User: Which surface does this minibinder cover on its target, a DNA-binding PadR family transcriptional regulator from Oceanotoga?

Target: MKRCNNVLKGKGWLMSAFLLLIIAEKPIHGYNIGKKLGEFGINLKGVSNKGRIYTFLSSYEEEGYIESNWDTQYSPPRKIYNITQKGLEYLNSIEEEIVIMKDYLDHFSDRLANIKNRQG

Starting binder: SEEEEEYMRFGEKLYEAAQSSPDEELKQSVKDVAEQLREAYAAGDEESMDTLYEQLVILQLKLKKAERAQ

In silico complex, binder last:
């Protein structure tokens, strides 16, 4: 997982942040996460993009931010993901990055508003 | 469908890649999941194909990790 910070994170980082948030809200099967991302305006289509989701999930599990269990109510069994305490703590650091991003977006809006006011 | 065929190609390619692994348990897991994927495809079971694709991606990551550990 990328650890580099800059003023604005890439789209991949943002997707990975929402993945963790979605799992923190409630346990969820991996194959359903793409639909939940759509609720945040992140629409991933195609097999390659679905694979990216599963790669992020594997990385988060390796880091101990999430854990998985097999849901054997289904055949084949489906993997269900849960947030860990470490994952909840990591969400706090993600929140800090989101606050910074919001501030920079506000700056953009303010500067555009000044341009429009000069035209008025 | 195009997506279902892409899943199938992924499974076949991963099965072939797994043959060079010294990890017999991992090879068997890839074989079993790839076979289940073929069965889901023949049955038109899209939800199972999605689930089995997730399992294959996880197995691919395990194969890559095992290769780096050598």
């Amino acid at each position: 997982m990328k650890r580099c910070n800059n003023v604005l994170k890439g789209k991949g980082w943002l997707m990975s942040a929402f993945l963790l948030l979605i799992i923190a809200e409630k346990p969820i099967h991996g194959y359903n996460i793409g639909k939940k991302l759509g609720e945040f305006g992140i629409n991933l289509k195609g097999v390659s993009n679905k694979g990216r989701i599963y790669t992020f999930l594997s990385s988060y599990e390796e880091e101990g931010y999430i854990e998985s269990n097999w849901d054997t109510q289904y055949s084949p069994p489906r993997k269900i993901y849960n947030i860990t305490q470490k994952g909840l703590e990591y969400l706090n650091s993600i929140e800090e990055e989101i606050v910074i991003m919001k501030d920079y977006l506000d700056h953009f809006s303010d500067r555009l508003a000044n341009i429009k006011n000069r035209q008025g | 469908s195009e997506e279902e065929e892409e899943y199938m190609r992924f499974g076949e390619k991963l099965y072939e890649a797994a043959q060079s692994s010294p990890d017999e348990e991992l090879k068997q897991s890839v074989k079993d999941v790839a076979e289940q994927l073929r069965e889901a495809y023949a049955a038109g079971d899209e939800e199972s194909m999605d689930t089995l694709y997730e399992q294959l991606v996880i197995l691919q990551l395990k194969l890559k990790k095992a290769e780096r550990a050598q």

Expert: It covers a helical face running from the target's V47 to E62, the loop around P76, and strand residues including R78 and Y81. The binder's third helix makes most of the contacts, while its first meets the target's V47 and K50. Nothing here is measured: structures and binding effects are all model predictions.

User: Does S to I at binder position 48 do anything to binding?

Expert: Not really, it's predicted to be neutral. Both side chains rest against the target's P76, so the extra hydrocarbon finds no new partner. The starting design remains the reference.

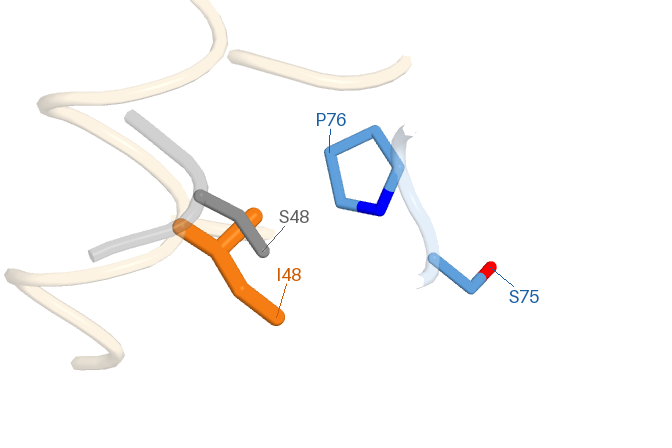
S to I at position 48 near the target's S75 and P76, with the old side chain gray, the new orange and the target blue. Dashes in these pictures mark polar contacts in a single prediction; the text goes by what most predictions agree on, which may be fewer bonds.

User: Describe how a candidate with D to N at position 50, L to E at 52 and E to D at 54 compares.

Expert: It's predicted to bind far more weakly. The original residues engage the target's K50, P76, Y54 and Y81, but the candidate cannot be placed reliably, and no single edit can be blamed.

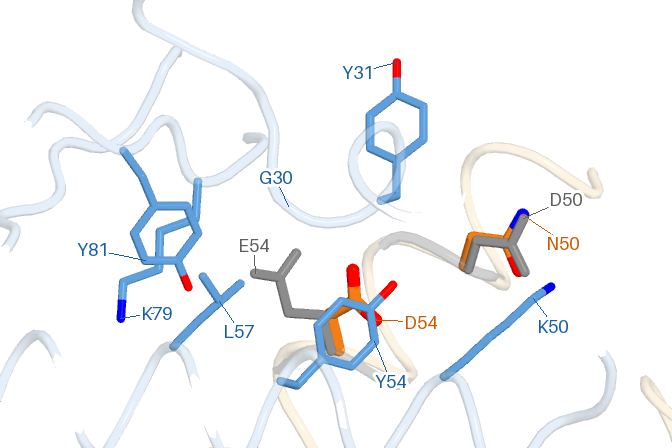
D to N at 50 and E to D at 54, overlaid on the reference pose near the target's K50, Y54 and Y81.

User: Is binding gained or reduced with E to Q at position 54?

Expert: Reduced, in the model. Glutamine still touches the target's Y54 and hydrogen-bonds to Y81. The contacts don't explain the drop, though the lost charge may matter.

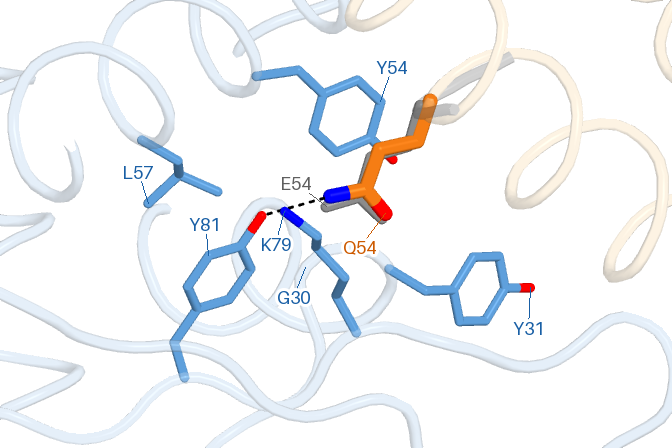
E to Q at position 54 beside the target's Y54 and Y81.

User: Does D to H at position 50 have any effect?

Expert: Yes, it weakens predicted binding. Aspartate forms a salt bridge with the target's K50, while histidine finds no lasting partner. The binder's Y7 and Y53 also lose that lysine, suggesting the acid holds it in place.

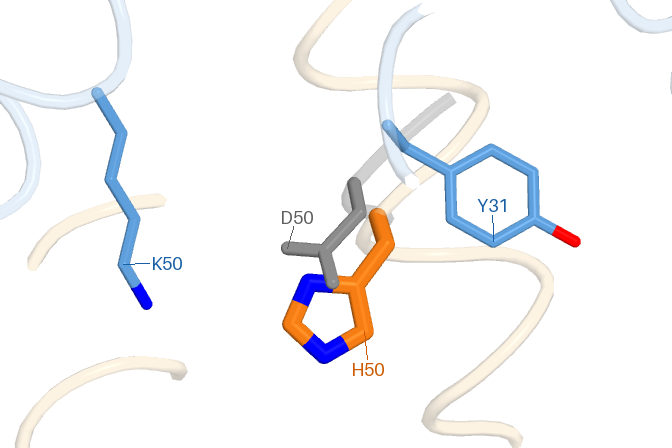
D to H at position 50 near the target's Y31 and K50.

User: How does L to N at position 61 compare?

Expert: It's expected to bind about as the reference does. Leucine lies against the target's T55, while asparagine only grazes T55 and S58, so leucine probably contributes little. The reference stays.

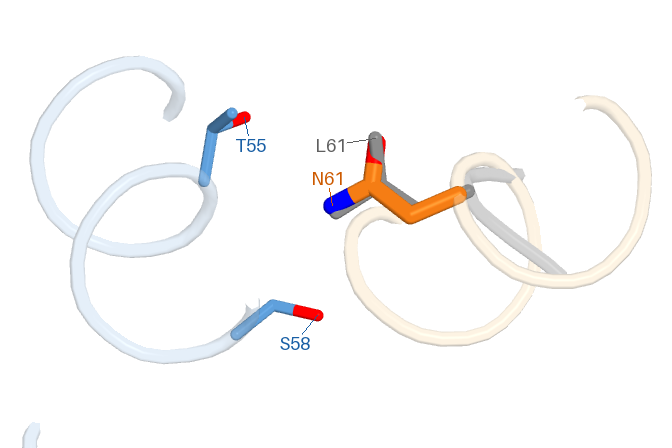
L to N at position 61 near the target's T55 and S58.

User: Is binding gained or reduced with K to A at position 31, D to E at 50 and R to A at 68?

Expert: Gained, by prediction, and this candidate becomes the reference. The longer glutamate keeps the salt bridge to the target's K50 and also reaches Y31. Positions 31 and 68 make no persistent target contact before or after, but both shed positive charge, so the credit belongs to the set.

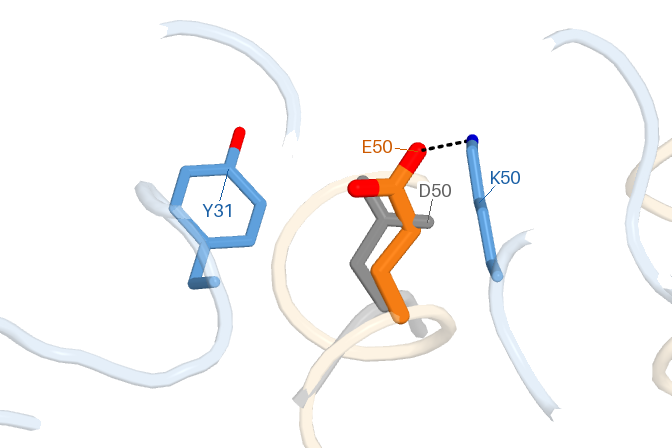
D to E at position 50 beside the target's Y31 and K50.

User: Does combining Y to L at position 53, E to Q at 54 and L to K at 61 change anything?

Expert: Yes, predicted binding weakens greatly. Leucine loses the tyrosine's hydrogen bond to the target's V47 backbone and its contacts with G51 and Y54. Glutamine keeps its partners and lysine hydrogen-bonds to the target's T55, but the binder's K65 loses its salt bridge to E62. Each edit's share is unclear.

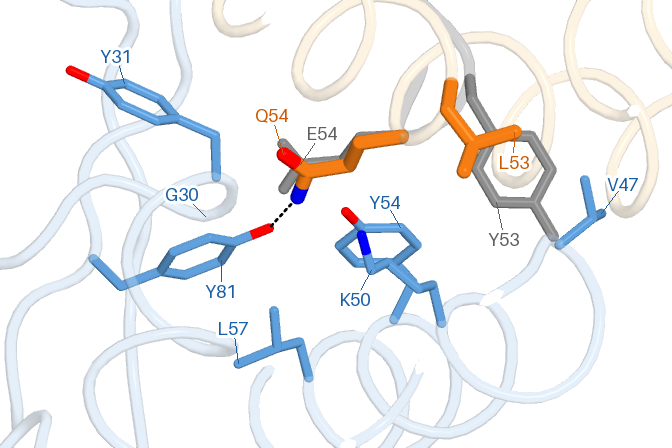
Y to L at 53 and E to Q at 54 near the target's V47, K50, Y54 and Y81.

User: Describe the candidate with E to D at position 47.

Expert: It's predicted to bind more tightly and becomes the reference. The shorter acid gives up a salt bridge to the target's R78 but adds a hydrogen bond to Y31, which it still touches. The binder's T51 now hydrogen-bonds to R78, and the new arrangement apparently outweighs the lost bridge.

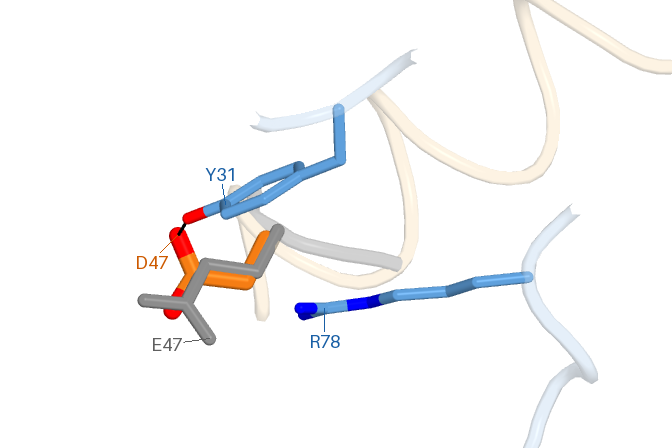
E to D at position 47 near the target's Y31 and R78.

User: Is binding gained or reduced with L to Y at position 61?

Expert: Gained, in the model, so this edit carries forward too. In the reference, leucine only brushes the target's T55 and S58. Tyrosine lies along S58, S59 and E62 and hydrogen-bonds to E62. A long ring with a polar tip seems to suit this polar patch.

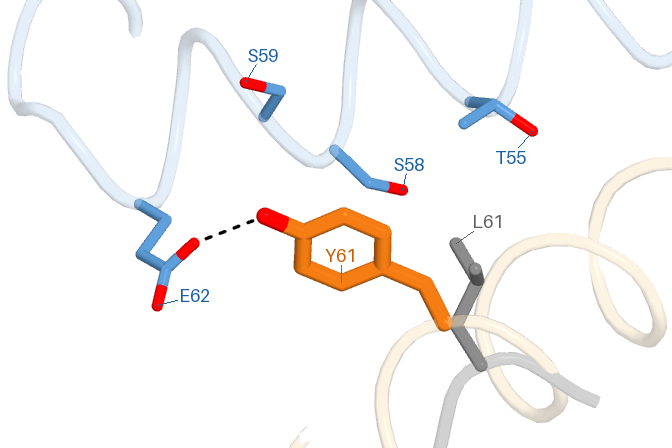
L to Y at position 61 beside the target's S58, S59 and E62.

User: Does S to T at position 48 do anything?

Expert: Not really, it's computed to be neutral. Threonine touches the target's P76 just as serine does, and the reference keeps serine.

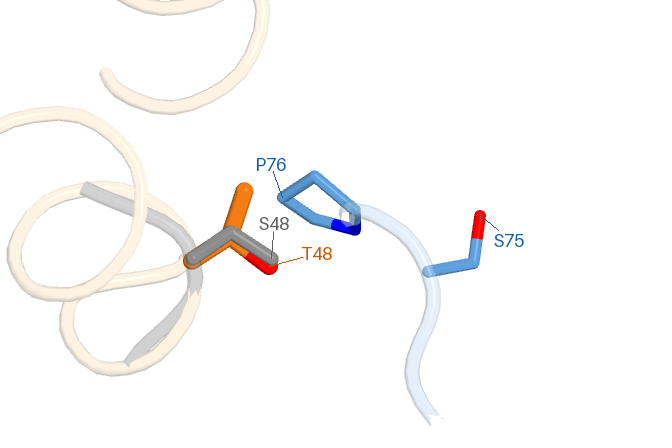
S to T at position 48 near the target's S75 and P76.

User: How does S to Y at position 48 compare?

Expert: It's predicted to bind far more weakly. Tyrosine still meets the target's P76, but the binder's T51 loses its packing against P76 and R78, and D47 its hydrogen bond to Y31. The ring probably crowds the site where smaller side chains fit.

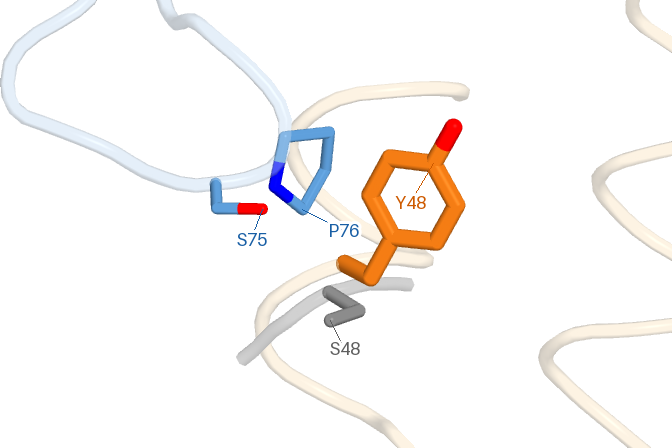
S to Y at position 48 near the target's S75 and P76.

User: Is binding gained or reduced with E to A at position 6?

Expert: Reduced, by prediction. Both residues touch the target's V47, so the contacts offer no explanation. Losing negative charge near a lysine-rich stretch of the target is one possibility.

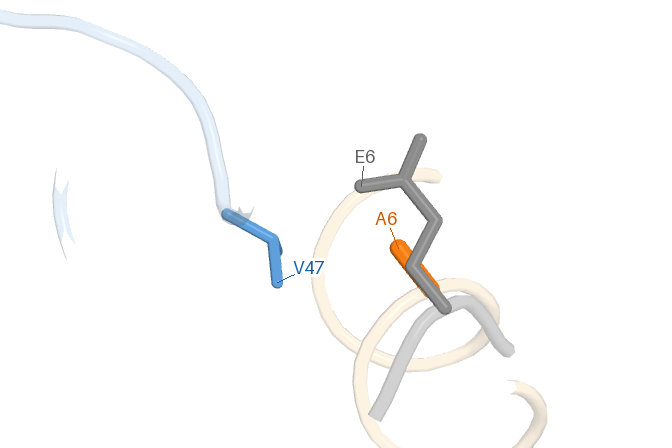
E to A at position 6 beside the target's V47.

User: Does Y to H at position 61 affect binding?

Expert: Yes, it's expected to weaken it. Histidine keeps contact with the target's S58 and S59 and hydrogen-bonds to S58, but loses E62. The smaller ring likely cannot span the patch.

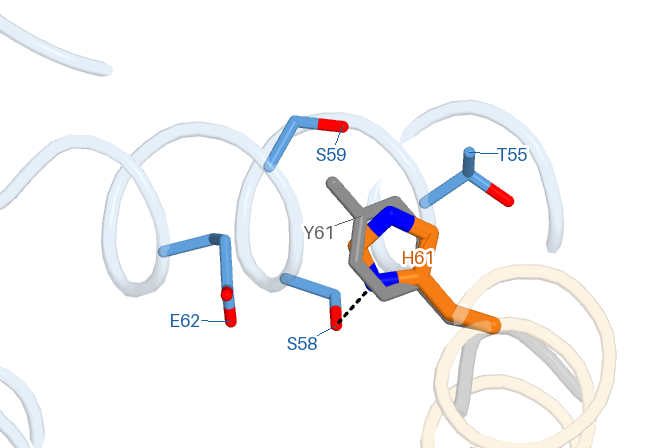
Y to H at position 61 near the target's S58, S59 and E62.

User: Describe the candidate with E to I at position 54.

Expert: Its predicted binding is far weaker. Isoleucine touches the target's Y31 and Y54 but cannot hydrogen-bond to Y81, and the binder's E50 and Y53 lose packing against K50. Hydrophobic contact seems a poor substitute for the acid.

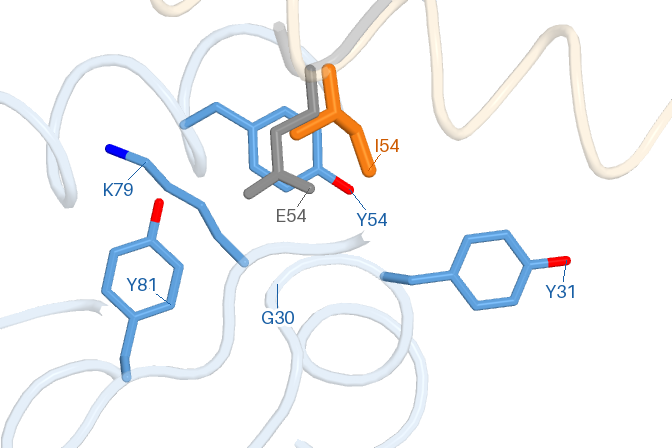
E to I at position 54 among the target's Y31, Y54 and Y81.

User: Is binding gained or reduced with E to F at position 50?

Expert: Reduced, in the model. The ring meets the target's Y31 and Y54, but K50 loses both the salt bridge and its hydrogen bond from the binder's Y7. As with histidine, the missing negative charge is the likely cause.

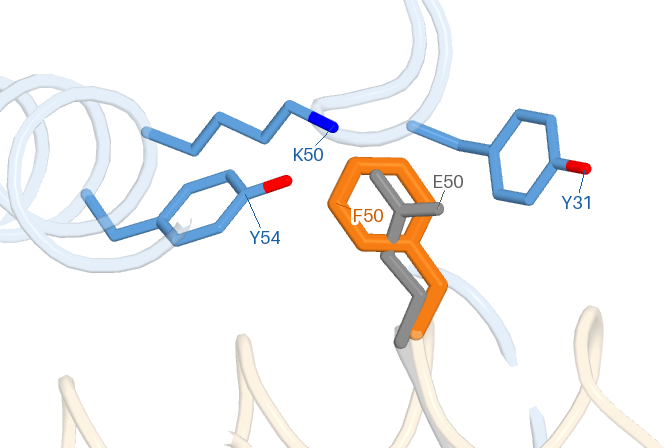
E to F at position 50 near the target's Y31, K50 and Y54.

User: Do Q to F at position 36, D to W at 47 and E to V at 50 together do anything?

Expert: Yes, they weaken predicted binding greatly. The glutamine only skims the target's P76, whereas the acids engage Y31 and K50. Losing them is a plausible cause, but the candidate has no trustworthy placement and the edits can't be separated.

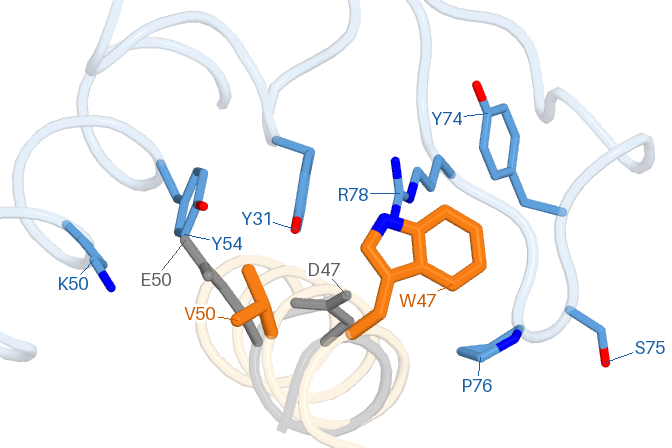
D to W at 47 and E to V at 50, overlaid on the reference pose near the target's Y31, K50 and R78.

User: How does E to R at position 6 compare?

Expert: It's predicted to bind far more weakly, although contact with the target's V47 persists. Charge could explain the trend: removing it with alanine hurts, and reversing it hurts more.

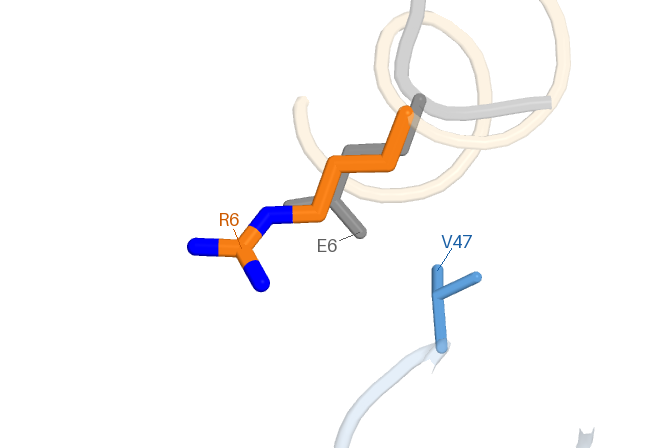
E to R at position 6 beside the target's V47.

User: Is binding gained or reduced with E to Y at position 54?

Expert: Greatly reduced, by prediction. Tyrosine keeps the hydrogen bond to the target's Y81 and the contact with Y54, and adds packing against G30, K79 and Y81, while the binder's T51 loses packing against R78. Glutamine, isoleucine and tyrosine all fall short, which points to the charge.

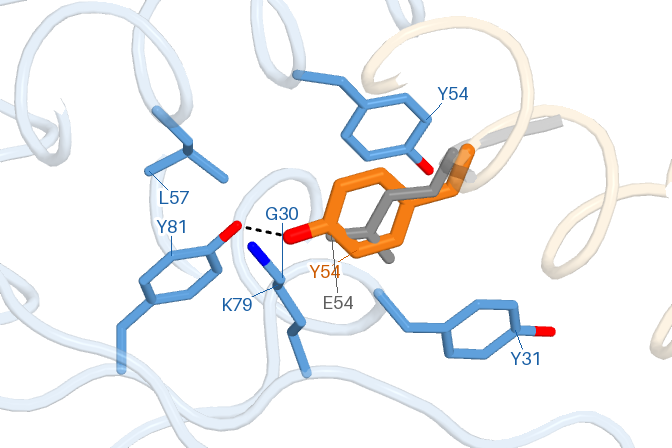
E to Y at position 54 among the target's G30, Y54, K79 and Y81.

User: Does Y to L at position 53 do anything on its own?

Expert: Yes, it sharply weakens predicted binding. Leucine still touches the target's V47, K50 and Y54, but loses G51 and the hydrogen bond to the V47 backbone, and the binder's first helix shifts its contacts toward G46. The tyrosine's ring and hydroxyl appear to anchor this region.

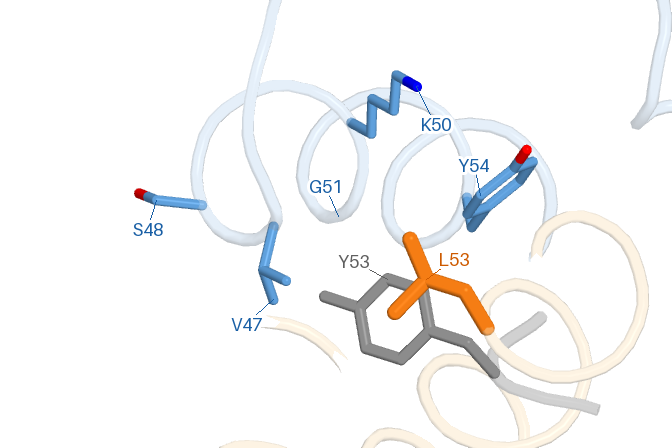
Y to L at position 53 near the target's V47, K50, G51 and Y54.

User: Which design comes out best, and what does this target want?

Expert: The best carries K to A at position 31, E to D at 47, D to E at 50, L to Y at 61 and R to A at 68. It's predicted to bind far better than the start, with a confidently modelled interface.

Final binder: SEEEEEYMRFGEKLYEAAQSSPDEELKQSVADVAEQLREAYAAGDEDSMETLYEQLVILQYKLKKAEAAQ

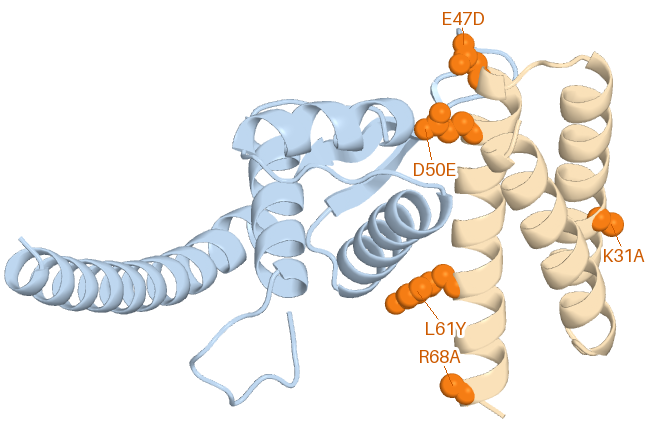
The final complex, with the target pale blue, the binder pale orange and the changed side chains as orange spheres.

The predictions favor acids and tyrosines on the binder's third helix: aspartate at 47 for the target's Y31, an acid at 50 for its K50, and glutamate at 54 for its Y54 and Y81. Tyrosine suits 53, where it reaches the target's V47 backbone, and 61, where it reaches E62. On the first helix they favor glutamate at 6, while position 48 accepts serine, threonine or isoleucine.

They disfavor a large ring at 48, a positive charge at 6, smaller replacements for the tyrosines at 53 and 61, and trading the acids at 50 or 54 for neutral side chains, even ones that touch more of the target.